Design review of an antibody Fv against a Cro/CI family transcriptional regulator

This site on a Cro/CI family transcriptional regulator posed a mixed chemical problem: hydrophobic side chains from helices and strands lay beside a polar loop, with both acidic and basic residues nearby. All structures and binding outcomes here were computed, and none was measured.

Target sequence: MDRIPLSDFVSKNGQEETAALFGINQSAISKALSIGRKITVIVHSDGRIEAEEIKPFPSQVNKPREPV

Starting design: VH: EVQLVQSGAEVKKPGSSVKVSCKASGYTFNFSINHWVRQAPGQGLEWIGEIILVLDKINYNQKFKDRATLTVDKSTSTAYMELSSLRSEDTAVYYCARNLYYATTGTLENIWGQGTLVTVSS VL: DIQMTQSPSSVSASVGDRVTITCKASQGINKYLAWYQQKPGKSPKLLIYAASSLQSGVPSRFSDSGSGTDFTLTISSLQPEDFATYFCQQLYSDTSTFGGGTKVEIK

Here is the predicted structure of the unmutated complex.
Amino acid sequence: MDRIPLSDFVSKNGQEETAALFGINQSAISKALSIGRKITVIVHSDGRIEAEEIKPFPSQVNKPREPV
Amino acid sequence: EVQLVQSGAEVKKPGSSVKVSCKASGYTFNFSINHWVRQAPGQGLEWIGEIILVLDKINYNQKFKDRATLTVDKSTSTAYMELSSLRSEDTAVYYCARNLYYATTGTLENIWGQGTLVTVSS
Amino acid sequence: DIQMTQSPSSVSASVGDRVTITCKASQGINKYLAWYQQKPGKSPKLLIYAASSLQSGVPSRFSDSGSGTDFTLTISSLQPEDFATYFCQQLYSDTSTFGGGTKVEIK
């Protein structure tokens, strides 16, 4: 089992090909990368390919402190 | 339907090399894992190695690492296994296999070639 | 390398019998186990992958159980087309290995 960032997976395999693999639009891949979603691709040794997203728990307010 | 078609049977002398080809007909998918397996007459299955295309990674059975070379020609969807310094105990049927995963349906497709008999005799 | 010890080496059985085949890994392999069927002169055919996922087109009389080191393939009611040799394969490590095989024969 190997885990690699979505950005590395896309760089190696292509954005269109990655989108086709997961059954989503190429623009969804592009947007996920551009806004920095923490997505990891899991390549299982039997050939299964999955993806996971890490999100904060509990939900954090990551807003910058309001400038005064 | 996807099929894997392997090159024909070969008769080789000890010390020589053999290169077996495995072509996917009618379908190419870059997210496959390409496996090579052999079976000596009357014996079980022996894993030789694999190419994990999505990772540009090749894993070899330690027994074969100094004699086996696995390659893929993506433009022709053809995998190759070359085995050098052949011995009589390398006489076996050599199989290629591909694991193809469809994330949209969550299904794994496993496809085997018909096998290639390699006979090593003096 | 991870050794896969498959037992029994052969089984003599009748149509309708329940057949159980075991594979034991020399170390934990989680669920990275596959089962194959092979008939004489034919390529292997995948039955089950990831220690629980039945391949499309494989009859429901085939099932498996286990995780870690001990795995079992069960044929709940043996049919004439099930007489074959069965292999397990671990896909946990970078060096995959097969079990020695179990030949299921007509009694």

Numbering runs sequentially along each chain. Binder residues are marked heavy or light, and all others belong to the target. Each candidate was made from the baseline, the best design up to that point.

1. Light Y32A was predicted to bind more weakly than the baseline and was dropped. The tyrosine, in CDR-L1, had rested against target His44 and hydrogen-bonded to it. The alanine variant could not be placed reliably, so it was only an inference that a methyl group was too short to engage the target.

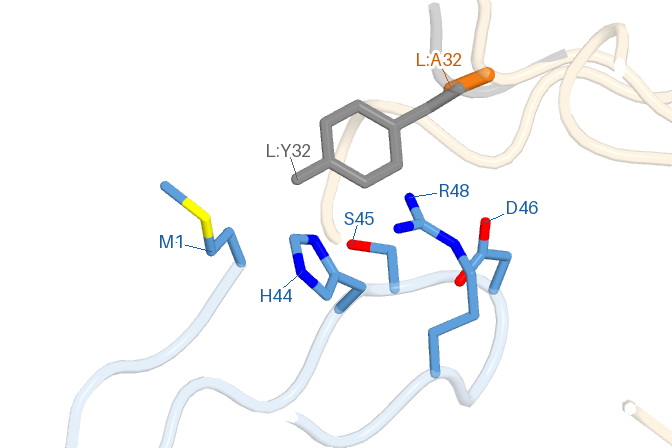
Light Y32A near target Met1, His44, Ser45, Asp46 and Arg48, with the old side chain gray, the new one orange and target residues blue. These views use one predicted model apiece and draw its polar contacts as dashes; the text goes by what most predictions agree on, which may be fewer bonds.

2. Heavy F31K + light A50N + light Y92Q bound far less tightly in the prediction and was discarded. Heavy Phe31, in CDR-H1, had covered target Phe9, Asn13, Glu17, Leu21 and Ile49. Light Ala50 had only grazed Asp46 and Arg48, as light Tyr92 had Ser45. No dependable binding geometry emerged. Losing the phenylalanine seemed the likeliest cause, though this candidate could not separate the changes.

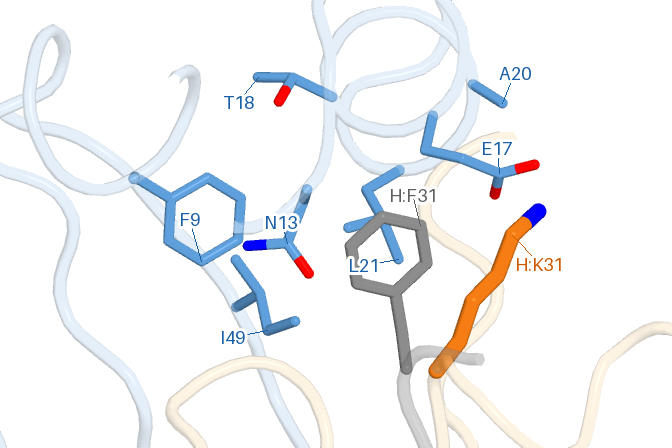
Heavy F31K with target Phe9, Asn13, Glu17, Leu21 and Ile49.

3. With heavy L53V + light Y49H + light L91Y, the modelled grip neither tightened nor loosened appreciably, and the baseline stood. Heavy position 53 lost a marginal contact with Asn13, and light framework position 49 traded packing against Arg48 for a brush with Asp46. Light Tyr91 kept the leucine's contacts with Ser45 and Asp46, including the backbone hydrogen bond to Ser45. Light Tyr32 left His44, suggesting that this particular contact was dispensable.

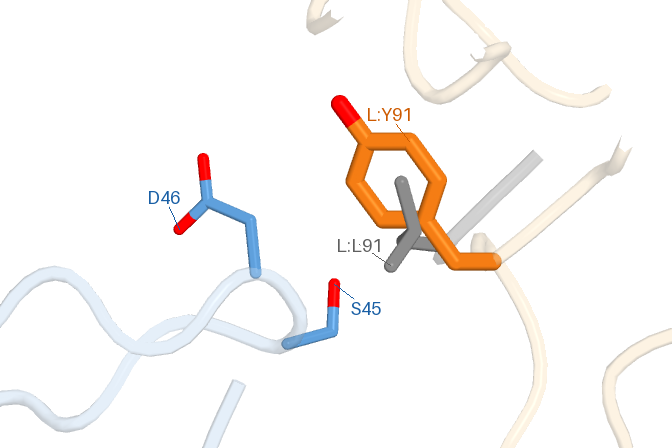
Light L91Y with target Ser45 and Asp46.

4. With light S53N, predicted affinity was roughly preserved, and the baseline stayed. Neither serine nor asparagine at this CDR-L2 position made lasting contact with the target, which probably explained the tolerance.

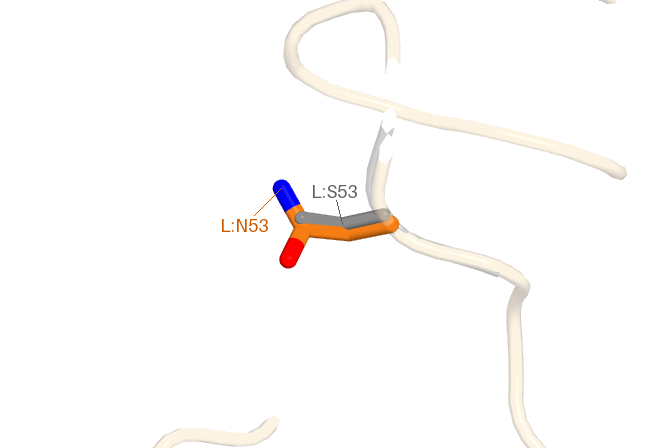
Light S53N, with no target residue close enough to draw.

5. Heavy F31K alone was expected to bind far more weakly and was rejected. The ring's broad contact with the helical face and Ile49 gave way to a complex with no reliable arrangement. This change was therefore enough for a loss like that in candidate 2, probably because a flexible, charged lysine was a poor partner for Phe9 and Leu21.

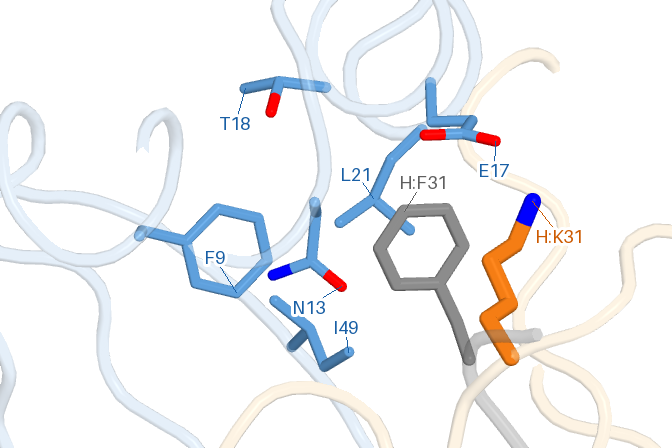
Heavy F31K with target Phe9, Asn13, Glu17, Thr18, Leu21 and Ile49.

6. Light Y92F was computed to bind about as tightly as the baseline and was not adopted. Either ring at this CDR-L3 position merely skimmed Ser45, so the hydroxyl apparently contributed little.

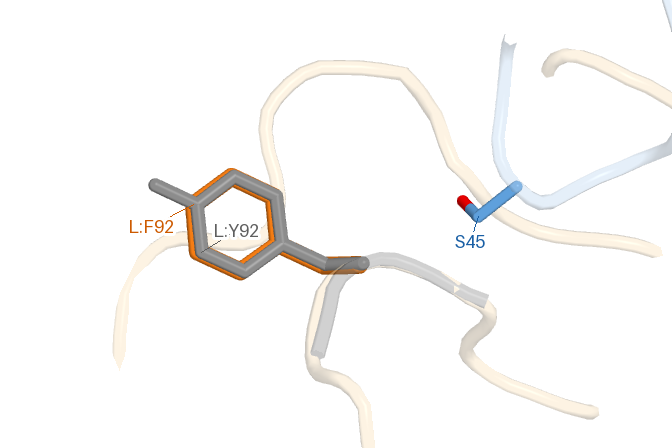
Light Y92F with target Ser45.

7. With light Y32E, the predicted grip tightened, and this candidate became the baseline. The tyrosine's contacts with His44 were replaced by a salt bridge to Arg48. That pairing plausibly outweighed the repulsion from nearby Asp46, and alanine could have offered nothing comparable. Heavy Ile33 also gained packing against Ser45, and heavy Asn99 against Asp46.

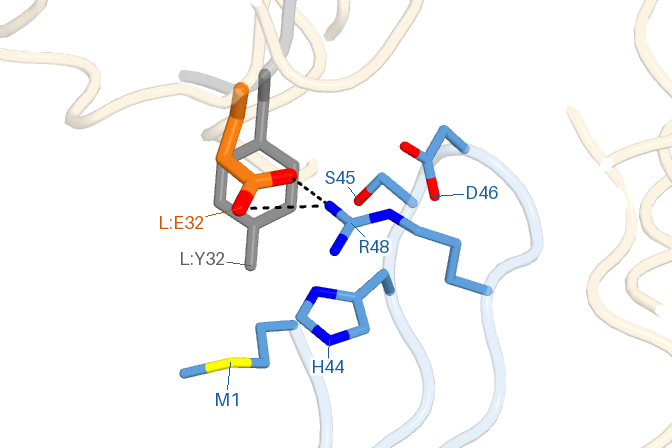
Light Y32E with target Met1, His44, Ser45, Asp46 and Arg48.

8. With heavy V54M + heavy N99F + light S53N, computed affinity climbed, and all three were carried forward. Heavy Met54, in CDR-H2, kept the valine's packing against Phe9, Val43 and Ile49, while holding Asn13 only through the backbone hydrogen bond. Heavy Phe99, in CDR-H3, still lay against Asp46 but gave up the hydrogen bond to its backbone. Ser45 gained a hydrogen bond with heavy His35 and lost one with light Leu91. Light Asn53 again made no stable contact, so a better nonpolar fit from one or both heavy changes was plausible, though neither was isolated.

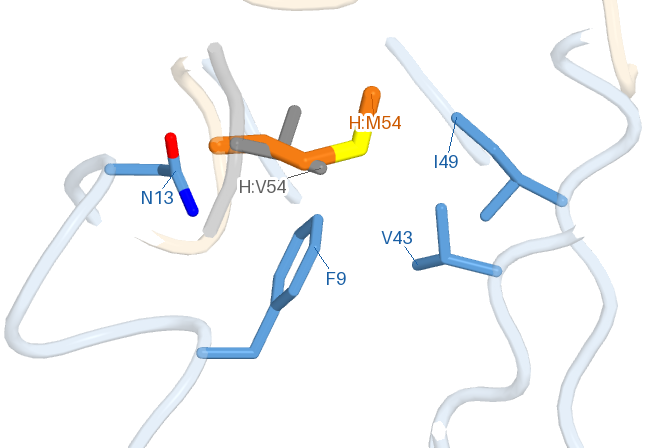
Heavy V54M with target Phe9, Asn13, Val43 and Ile49.

9. Heavy M54I + heavy L108I + light L91V was predicted to show far weaker binding and was dropped. Heavy Ile54 lost Val43 and leaned on Asn13, heavy Ile108 shifted from Gly47 to Asp46 and Arg48, and light Val91 lost Asp46. Heavy Phe31 also came away from Phe9, Asn13 and Ile49. All three new side chains branched next to the backbone and may have disturbed the fit, but none could be blamed individually.

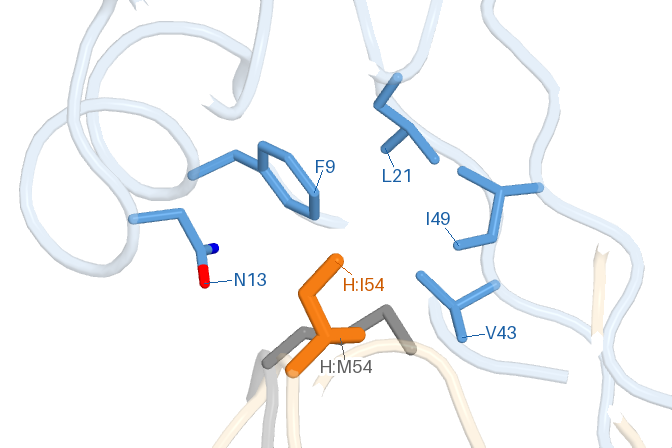
Heavy M54I with target Phe9, Asn13, Leu21, Val43 and Ile49.

10. Heavy I52F bound less tightly in the prediction and was not kept. The CDR-H2 isoleucine had scarcely reached Asp2 and Val43, whereas phenylalanine pressed against Val43 and Ser45. However, heavy Ile33 and heavy His35 lost their contacts with Ser45, and heavy Met54 lost Ile49. The larger ring seemed to gain contact at its neighbours' expense.

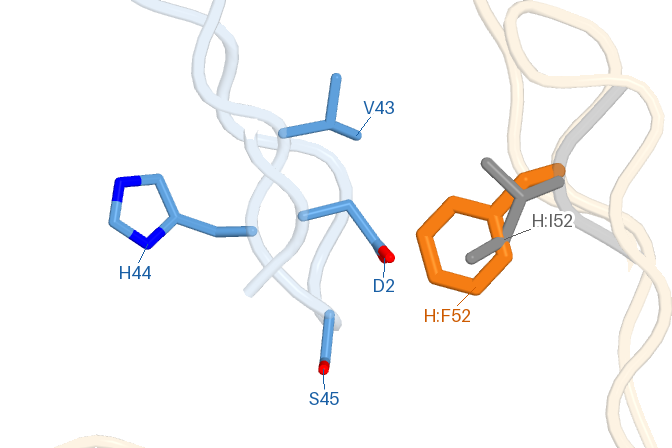
Heavy I52F with target Asp2, Val43, His44 and Ser45.

11. With heavy Y101P, the modelled grip loosened, leaving the baseline in place. The CDR-H3 tyrosine had lain along Gly47, Arg48 and Ile49, while proline met Leu21 and Ile49. Light Tyr49 and light Ala50 also lost their packing against Arg48. Uncovering that arginine probably cost more than new hydrogen bonds elsewhere returned.

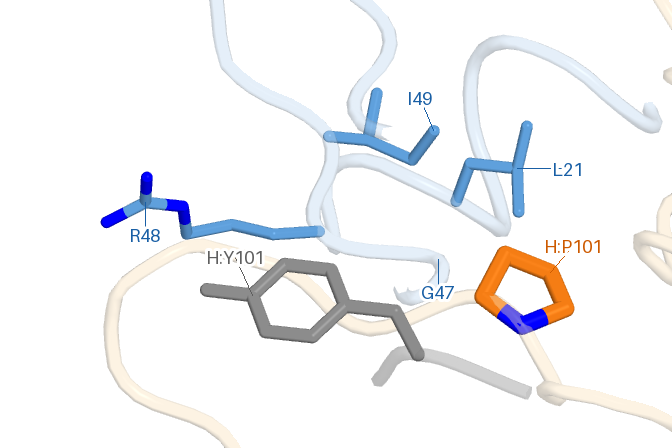
Heavy Y101P with target Leu21, Gly47, Arg48 and Ile49.

12. Where heavy A103V was made, predicted affinity rose, giving a new baseline. The CDR-H3 alanine had reached only Leu21, whereas valine also met Phe22 and Ile49. Its extra methyl groups appeared to fill out this hydrophobic patch. Heavy Glu50 gained a hydrogen bond to Ser45, while heavy Phe31 gave up Ile49.

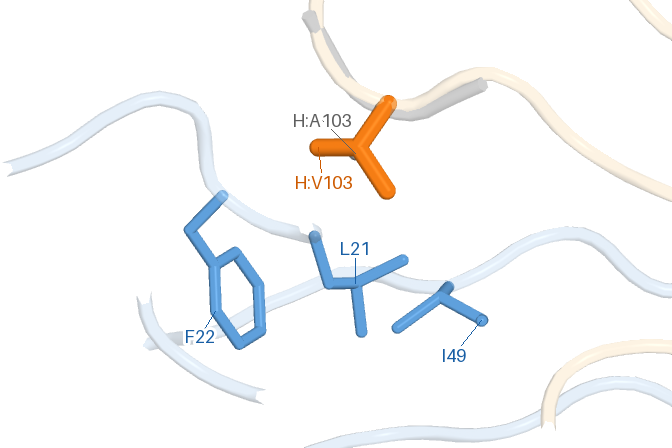
Heavy A103V with target Leu21, Phe22 and Ile49.

13. Heavy M54L + heavy D56Y + light L91R was expected to bind far more weakly and was discarded. Heavy Leu54 lost Ile49, and heavy Tyr56 replaced the salt bridge to Lys12 with packing and a hydrogen bond to its backbone. Light Arg91 gained hydrogen bonds to Ser45 but lost packing against Asp46. As in candidate 9, heavy Phe31 left Phe9 and Asn13, a possible shared cause that could not be traced to one change.

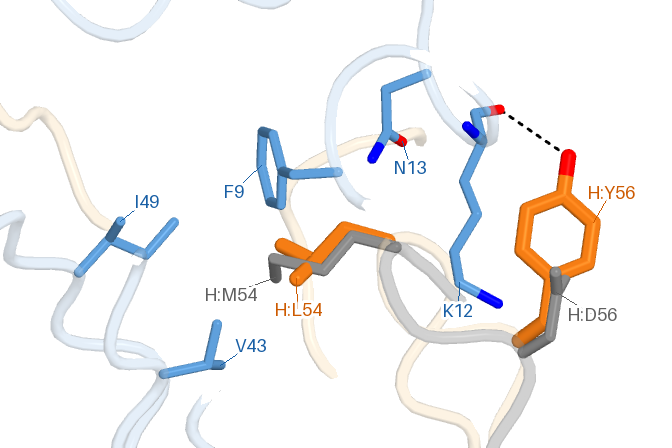
Heavy M54L + heavy D56Y with target Phe9, Lys12, Asn13, Val43 and Ile49.

14. Heavy V103N was computed to bind less tightly, so valine stayed. Asparagine hydrogen-bonded to the Ile49 backbone but surrendered the packing against Leu21, Phe22 and Ile49. Together with candidate 12, this suggested that nonpolar contact was worth more here than a polar bond.

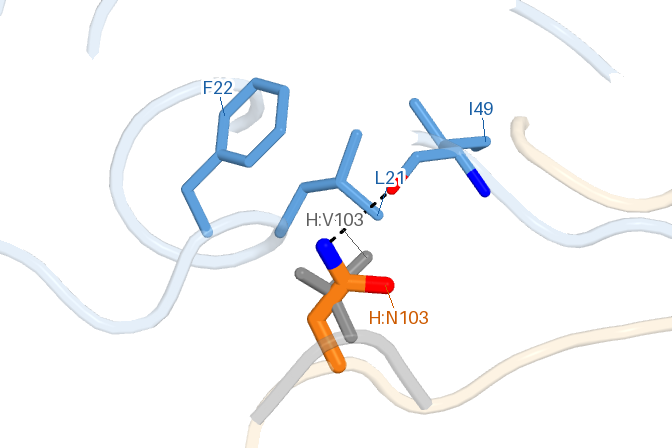
Heavy V103N with target Leu21, Phe22 and Ile49.

15. With heavy Y101F, the predicted grip was about the same, and the baseline kept its tyrosine. Phenylalanine preserved the packing along Gly47, Arg48 and Ile49. Read alongside the proline result, this implied that the ring mattered much more than the hydroxyl.

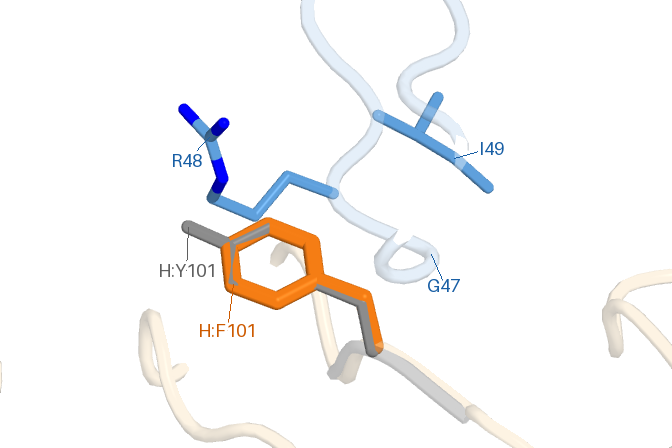
Heavy Y101F with target Gly47, Arg48 and Ile49.

The best design was candidate 12, carrying heavy V54M + heavy N99F + heavy A103V + light Y32E + light S53N. It was predicted to bind far better than the starting design, with a confidently modelled interface.

Final design: VH: EVQLVQSGAEVKKPGSSVKVSCKASGYTFNFSINHWVRQAPGQGLEWIGEIILMLDKINYNQKFKDRATLTVDKSTSTAYMELSSLRSEDTAVYYCARFLYYVTTGTLENIWGQGTLVTVSS VL: DIQMTQSPSSVSASVGDRVTITCKASQGINKELAWYQQKPGKSPKLLIYAASNLQSGVPSRFSDSGSGTDFTLTISSLQPEDFATYFCQQLYSDTSTFGGGTKVEIK

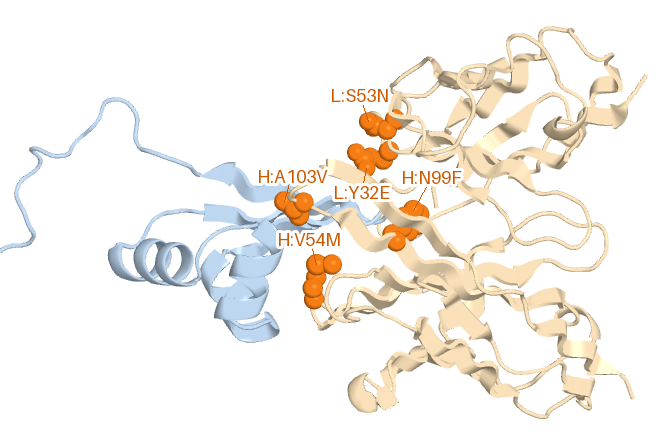
The final complex, with the target pale blue, the binder pale orange and side chains that differ from the start as orange spheres.

Overall, the predictions favored nonpolar coverage of the target's hydrophobic surface: phenylalanine at heavy 31 against Phe9 and Leu21, valine at heavy 103 against Leu21, Phe22 and Ile49, and an aromatic ring at heavy 101 along Gly47 to Ile49. Heavy Met54 and heavy Phe99 were favored in combination. At the polar edge, the preference was for glutamate at light 32, which paired with Arg48 and also hydrogen-bonded to His44 in the final model. Salt bridges from heavy Asp56 to Lys12 and heavy Lys57 to Asp2 persisted but were never tested alone. The predictions disfavored lysine at heavy 31, a bulky ring at heavy 52, proline at heavy 101, a polar amide at heavy 103, truncation at light 32, and combinations that drew heavy Phe31 away from Phe9 and Asn13.